Client: The target is a YolD-like family protein from Paenibacillus: MLPEHKALLKQWAVSQYDISMPTLDEDQLQDINLIITRCLEEKCIVEVIYYESKRFKSVWGRILRCDLHAGNLMLENSDSDRISIPLQFIKDIHLQ

The starting binder is a nanobody: QVQLQESGGGLVQPGGSLRLSCAASGFTFNNYVSSWVRQAPGEGREWVSSIIEPIGYTYYADSVKGRFTIARDNVKNTLYLLMDSLKSDDTAVYYCARGLLLYVPEGYAYWGQGTQVTVSS

Predicted structure:
Amino acid sequence: MLPEHKALLKQWAVSQYDISMPTLDEDQLQDINLIITRCLEEKCIVEVIYYESKRFKSVWGRILRCDLHAGNLMLENSDSDRISIPLQFIKDIHLQ
Amino acid sequence: QVQLQESGGGLVQPGGSLRLSCAASGFTFNNYVSSWVRQAPGEGREWVSSIIEPIGYTYYADSVKGRFTIARDNVKNTLYLLMDSLKSDDTAVYYCARGLLLYVPEGYAYWGQGTQVTVSS
Repeated sequence: MLPEHKALLKQWAVSQYDISMPTLDEDQLQDINLIITRCLEEKCIVEVIYYESKRFKSVWGRILRCDLHAGNLMLENSDSDRISIPLQFIKDIHLQ
Repeated sequence: QVQLQESGGGLVQPGGSLRLSCAASGFTFNNYVSSWVRQAPGEGREWVSSIIEPIGYTYYADSVKGRFTIARDNVKNTLYLLMDSLKSDDTAVYYCARGLLLYVPEGYAYWGQGTQVTVSS
């Protein structure tokens, strides 16, 4: 995330009925990072809660890979659809 | 207090090889992305390679794929970049960096001081 984007997200966090992306604390980030790292190796099925279009959304799928340069996590759902989630917008992730 | 220190840079001819090292102190090596990032004169930073610790998955920029190898030694707390078939376009200051998966590529929490690599005939 660019520095000006971090400043902008902070400003958005102080407003209104639209949900802004909350700042996750270090423990939350490490917990999510641990689950993703484990599941990249084990190809786990997870539920990912992420920010999109001023709302939190949820998707279920098997972690396939991570594109570190682009900053995306790739999942595959039960219909074999590939779903790409920006890492910076992940709020939470749960093993299934 | 986390410290990263690069070494191993130098002057090399095209087609040559170098091994860069990044010694880390003050870290436990769990669940971090360790990366090499380079910056040529007058240009922005360019991501080169990453390794996800502890699982060891490696990633490379297209410009270096097949020529560079990232590796680590967790006993020595050291990250390596093995560079083969060097080209003049590889001339840059090379930095090691570390961060959580969720902040790459936009923000590494820790950076080294950099080591100069110059590829010139």

Where do they meet?

Consultant: Mainly along a target helix that includes Leu29, Asn33, Ile36 and Leu40, with Leu68 and Leu87 nearby. All three binder CDR loops take part. Numbering is sequential along each chain, not by an antibody scheme. Every structure and outcome here is computed, and none is measured. Each candidate is compared with the baseline, the best design so far.

Client: What does S50Q do in CDR2?

Consultant: It is predicted to be harmful. Binder Ser50 only grazes target Leu68, and with glutamine no reliable binding arrangement emerges. There may be too little room for a longer side chain.

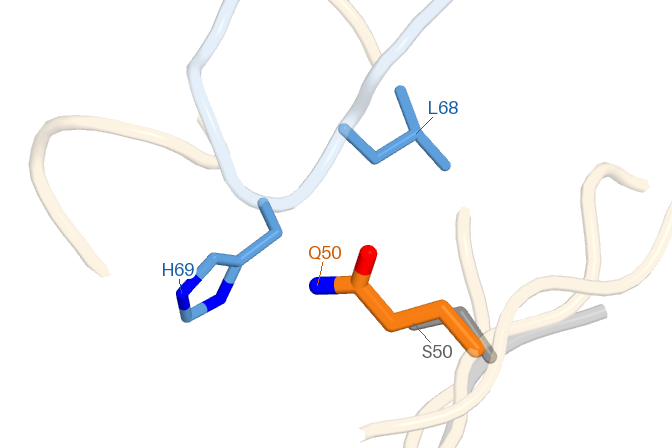
S50Q near target Leu68 and His69, with the old side chain gray, the new one orange and target residues blue. These views use one predicted model apiece and draw its polar contacts as dashes; some don't hold up in repeat predictions, and the text doesn't count them.

Client: And S50V together with L100T in CDR3?

Consultant: The pair is predicted to be damaging. Binder Leu100 rests against target Leu29 and Asn33, while the candidate cannot be placed with confidence. Threonine offers less hydrophobic surface, but Val50 could equally be responsible.

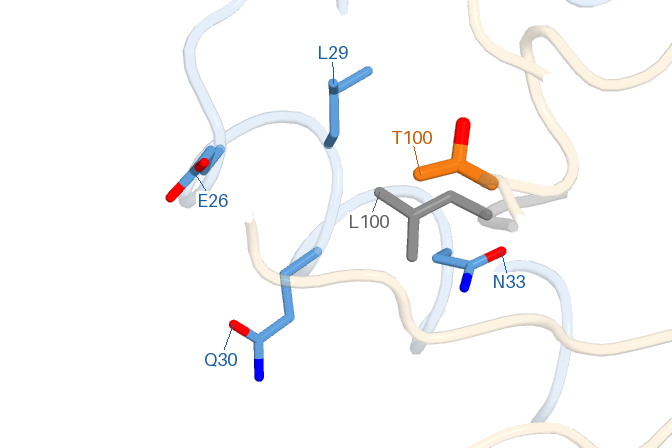
L100T beside target Glu26, Leu29, Gln30 and Asn33.

Client: What about I55T in CDR2?

Consultant: This change is predicted to be harmful. Binder Ile55 lies across target Thr37, Leu40 and Glu41. The candidate has no dependable pose, perhaps because the smaller, polar threonine covers that stretch of helix poorly.

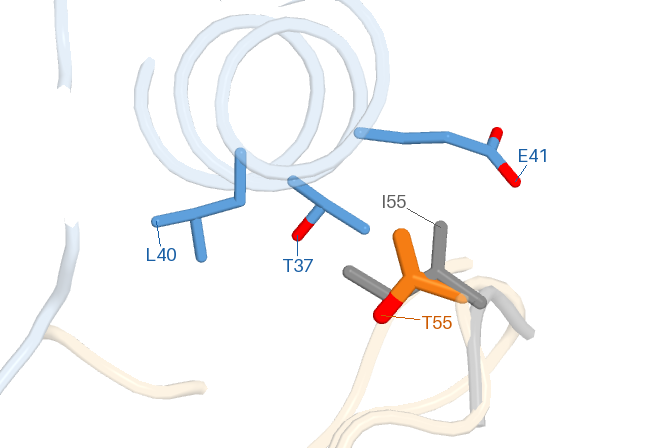
I55T laid onto the baseline pose, with target Thr37, Leu40 and Glu41.

Client: How does I52V fare in the same loop?

Consultant: It is predicted to be damaging. Binder Ile52 touches target Leu68, and with valine the docking becomes uncertain. Only one carbon is removed, which suggests that reach matters here.

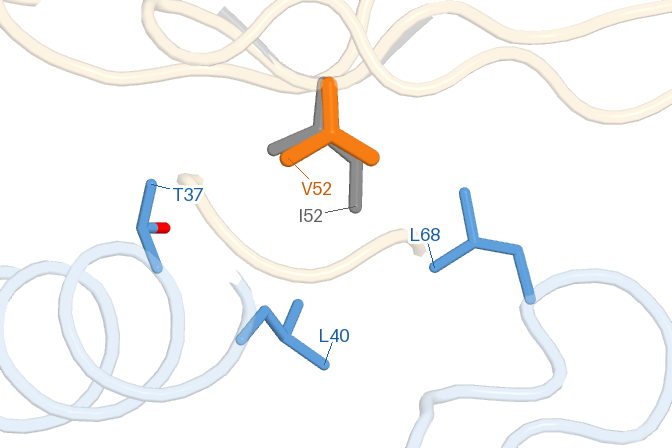
I52V overlaid on the baseline pose, near target Thr37, Leu40 and Leu68.

Client: And I52T?

Consultant: Threonine is also predicted to be harmful, and gives no trustworthy complex. Like valine, it is shorter than isoleucine, so poorer contact with target Leu68 could explain both results.

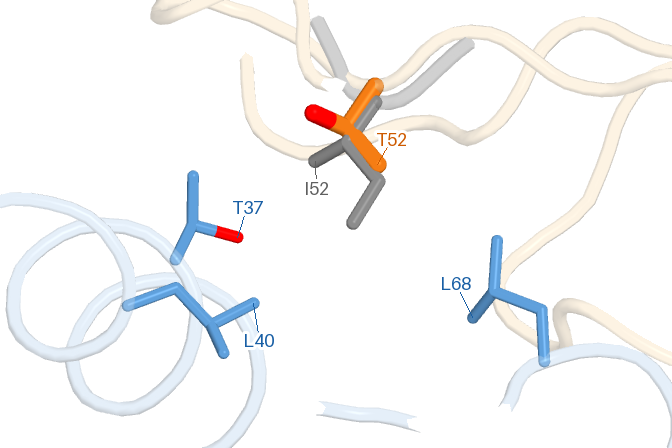
I52T placed on the baseline pose, near target Thr37, Leu40 and Leu68.

Client: What happens with L102I in CDR3?

Consultant: It is predicted to be harmless, with no gain, so the baseline stays. Either side chain nestles against target Leu29, Ile32 and Leu87. This hydrophobic patch seems to accept different branching at the same size.

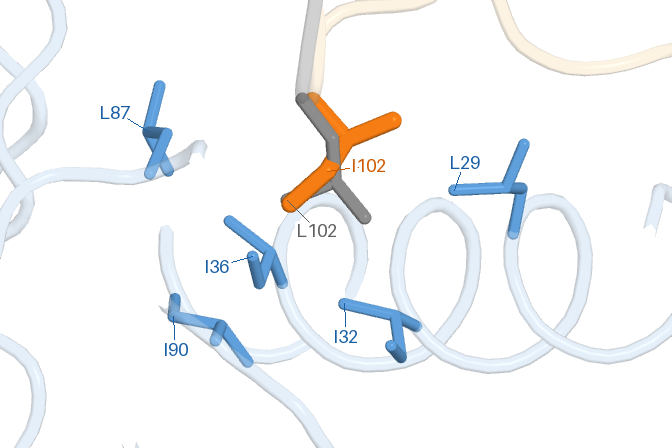
L102I among target Leu29, Ile32, Ile36, Leu87 and Ile90.

Client: What about Y59V in CDR2?

Consultant: Valine is predicted to be tolerated, but is not carried forward. It keeps the contact of binder Tyr59 with target Leu68 and loses the hydrogen bond to the backbone of target Cys66.

The binder also shifts. Its Trp47, Pro54 and Leu102 gain contacts with target Leu68, Leu34 and Ile90, respectively. Its Val33 and Leu101 leave target Leu68, and the Leu101 backbone loses a hydrogen bond to target Asn33. The gains may offset the losses.

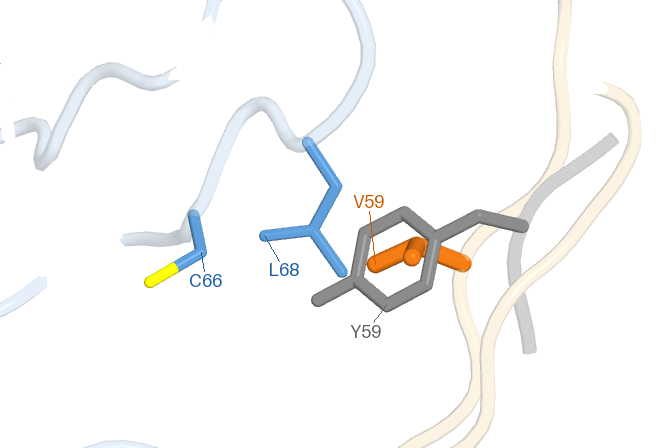
Y59V beside target Cys66 and Leu68.

Client: And Y32R in CDR1?

Consultant: That is predicted to be harmless, leaving the baseline as it is. Binder Tyr32 only brushes target Asn33, and arginine finds no lasting partner, so there appears to be little at stake.

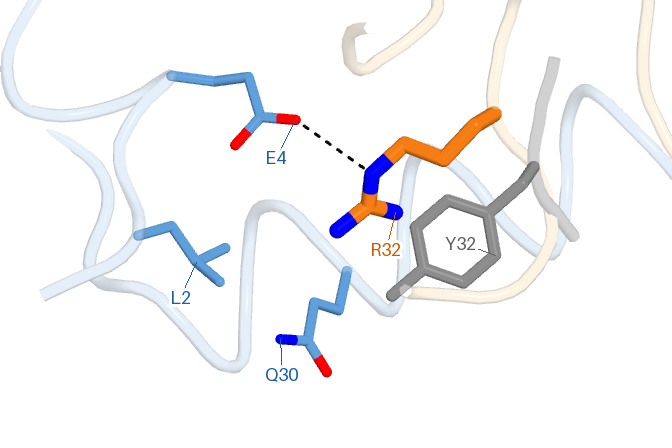
Y32R with target Leu2, Glu4 and Gln30.

Client: What do L101P and P105N do together in CDR3?

Consultant: They are predicted to be damaging. Binder Leu101 touches target Asn33, Ile36, Leu68 and Leu87, and hydrogen-bonds to Asn33 through its backbone. Binder Pro105 meets target His69. The candidate has no convincing pose. Proline restricts the backbone and lacks an amide hydrogen, which could disturb the loop at 101, but the two changes cannot be separated.

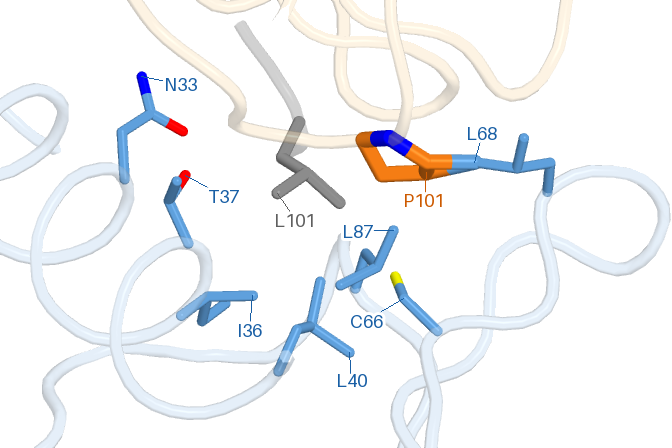
L101P with target residues including Asn33, Ile36, Leu68 and Leu87.

Client: How about L102Y?

Consultant: Tyrosine is predicted to be harmful. No reliable arrangement replaces leucine's fit against target Leu29, Ile32 and Leu87. Since isoleucine is tolerated, the larger ring with its polar hydroxyl probably suits this patch poorly.

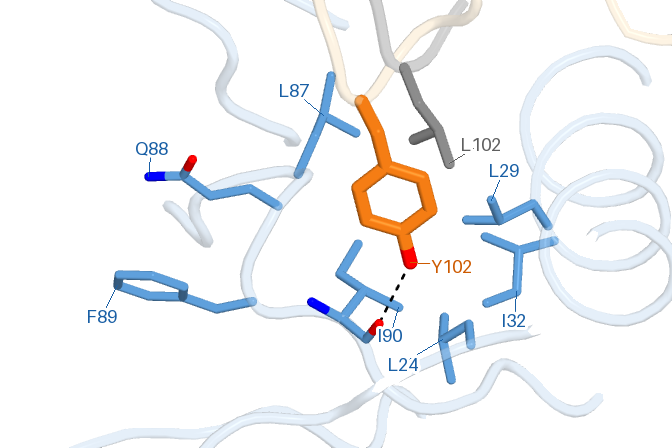
L102Y with target residues including Leu29, Ile32, Leu87 and Ile90.

Client: And L101K?

Consultant: It is predicted to be damaging, and the binder's placement becomes uncertain. Lysine would bring a charge to where leucine meets target Ile36, Leu68 and Leu87, and burying an unpaired charge is generally costly.

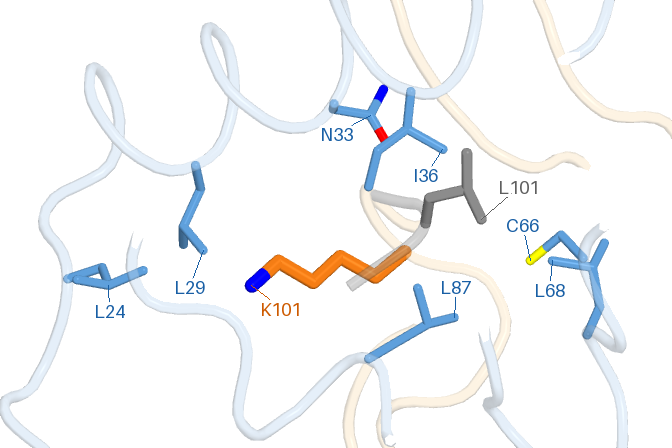
L101K laid onto the baseline pose, near target Asn33, Ile36, Leu68 and Leu87.

Client: What does Y59L do?

Consultant: Leucine is predicted to be tolerated, without displacing the baseline. Like valine, it touches target Leu68 but loses the bond to target Cys66, so that bond seems dispensable.

The pose moves again. Binder Asn31 and Pro54 reach target Gln30 and Leu34, respectively, while binder Val33 leaves target Leu68. Target Asn33 gains a hydrogen bond with the backbone of binder Glu53 and loses the one with binder Leu101.

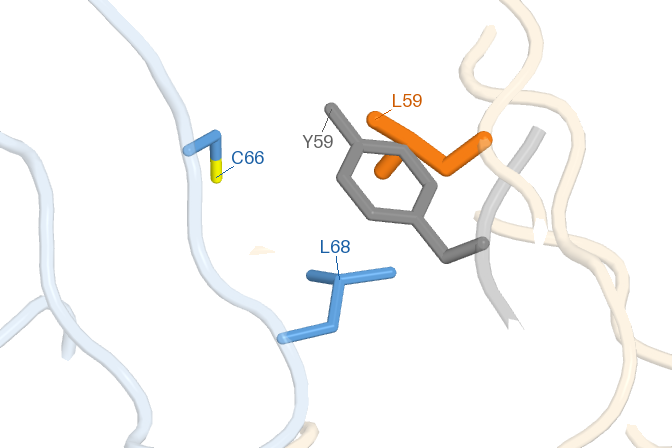
Y59L beside target Cys66 and Leu68.

Client: What about L101I?

Consultant: This change is predicted to be helpful, and the candidate becomes the baseline. Binder Ile101 keeps the backbone hydrogen bond to target Asn33 and the contacts with Asn33, Ile36 and Leu87, though not with Leu68. The contacts do not explain the gain. Branching closer to the backbone may suit the loop's shape.

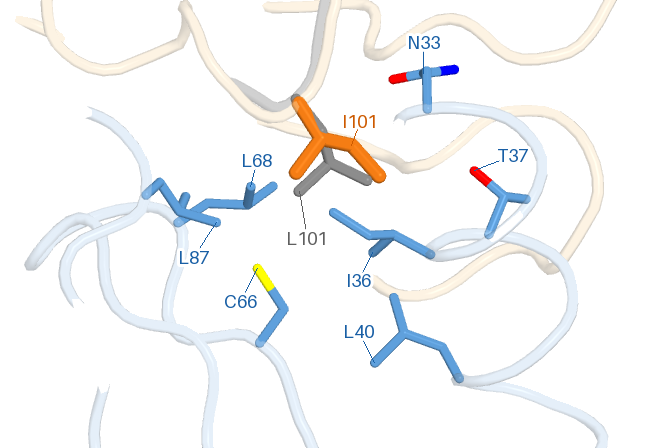
L101I with target residues including Asn33, Ile36, Leu68 and Leu87.

Client: And Y103Q, also in CDR3?

Consultant: It is predicted to be strongly advantageous, and joins Ile101 in the baseline. Glutamine lies against target Leu29, as tyrosine does. The new contacts are elsewhere: binder Asn31 adds packing and another hydrogen bond with target Asn33, and binder Leu102 reaches target Ile90. Removing the bulky ring may let the binder settle more closely.

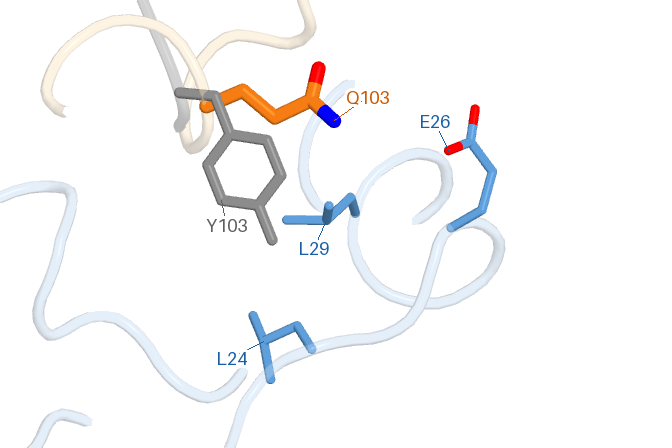
Y103Q near target Leu24, Glu26 and Leu29.

Client: How do N31Q and V33F fare together in CDR1?

Consultant: The pair is predicted to be severely damaging. Binder Gln31 keeps the backbone hydrogen bond to target Asn33 and the contact with target Leu34, but loses the side-chain bond and packing with Asn33. Binder Phe33 still touches target Leu68, now joined by binder Val104, while binder Gln103 leaves target Leu29. Glutamine may be too long for the bond, or phenylalanine may crowd the interface.

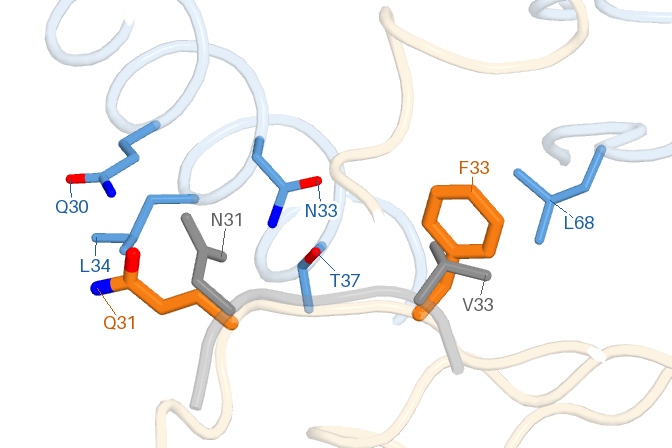
N31Q and V33F with target Gln30, Asn33, Leu34, Thr37 and Leu68.

Client: What about F29S in CDR1 with E106T in CDR3?

Consultant: Together they are predicted to be advantageous, and both enter the baseline. Binder Phe29 has no stable target contact, and serine only skims target Gln30. Binder residue 106 grazes target Gln88 either way. Such faint contacts do not explain the gain, and neither change can be credited alone.

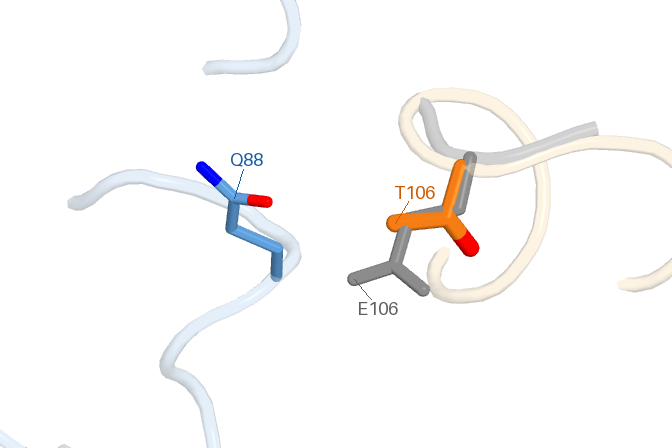
E106T beside target Gln88.

Client: And Y57F in CDR2 with P105S in CDR3?

Consultant: This combination is predicted to be harmless, but is not kept. Either ring at binder position 57 rests on target Leu40, suggesting that the hydroxyl matters little. Binder Pro105 touches target Leu87 in this baseline, whereas serine just brushes target Gly71. A new contact between binder Val104 and target Leu68 may compensate.

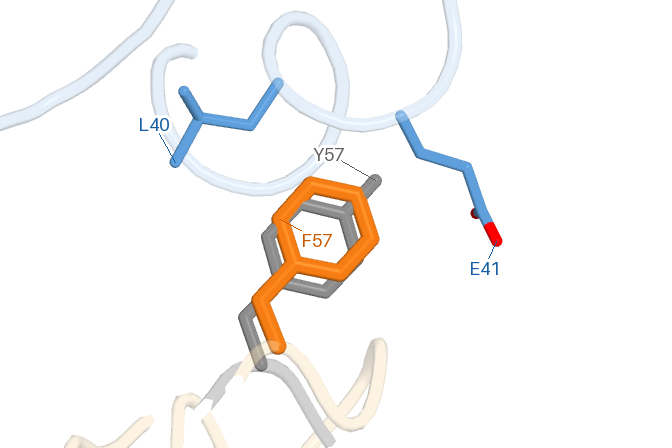
Y57F beside target Leu40 and Glu41.

Client: Which design is best overall?

Consultant: The one carrying F29S, L101I, Y103Q and E106T. It is predicted to be far better than the start, with a confidently modelled interface. Its sequence is: QVQLQESGGGLVQPGGSLRLSCAASGFTSNNYVSSWVRQAPGEGREWVSSIIEPIGYTYYADSVKGRFTIARDNVKNTLYLLMDSLKSDDTAVYYCARGLILQVPTGYAYWGQGTQVTVSS

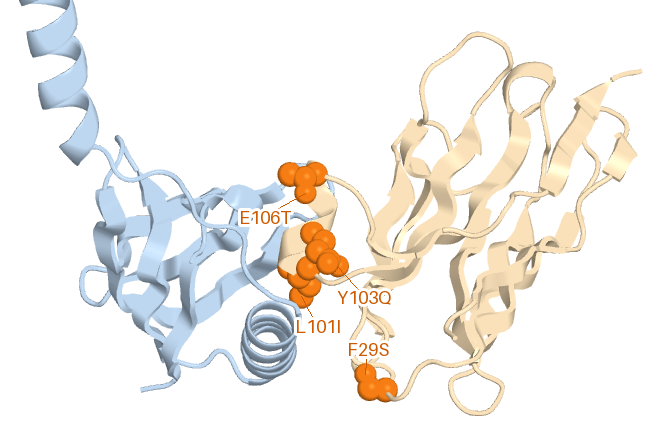
The whole final complex, with the target pale blue, the binder pale orange and side chains that differ from the start as orange spheres.

Client: So what does this target want from a binder?

Consultant: The predictions favor aliphatic side chains at binder positions 100 to 102, covering target Leu29, Ile32, Ile36, Leu87 and Ile90. Isoleucine is preferred at 101, and leucine or isoleucine serves at 102. Beside them, glutamine is much preferred to tyrosine at 103. In CDR2, they favor Ile52 against target Leu68, Ile55 along the helix and a small serine at 50.

The polar center is target Asn33, which hydrogen-bonds with binder Asn31 and the backbone of binder Ile101. In the final model, binder Asn31 and Tyr32 also bond to target Gln30. Binder Ser29 and Thr106 are favored as a pair, while position 59 accepts tyrosine, valine or leucine.

On the binder, the predictions argue against shortening 52, threonine at 55, glutamine at 50, lysine at 101 and tyrosine at 102. They also disfavor S50V with L100T, L101P with P105N, and especially N31Q with V33F.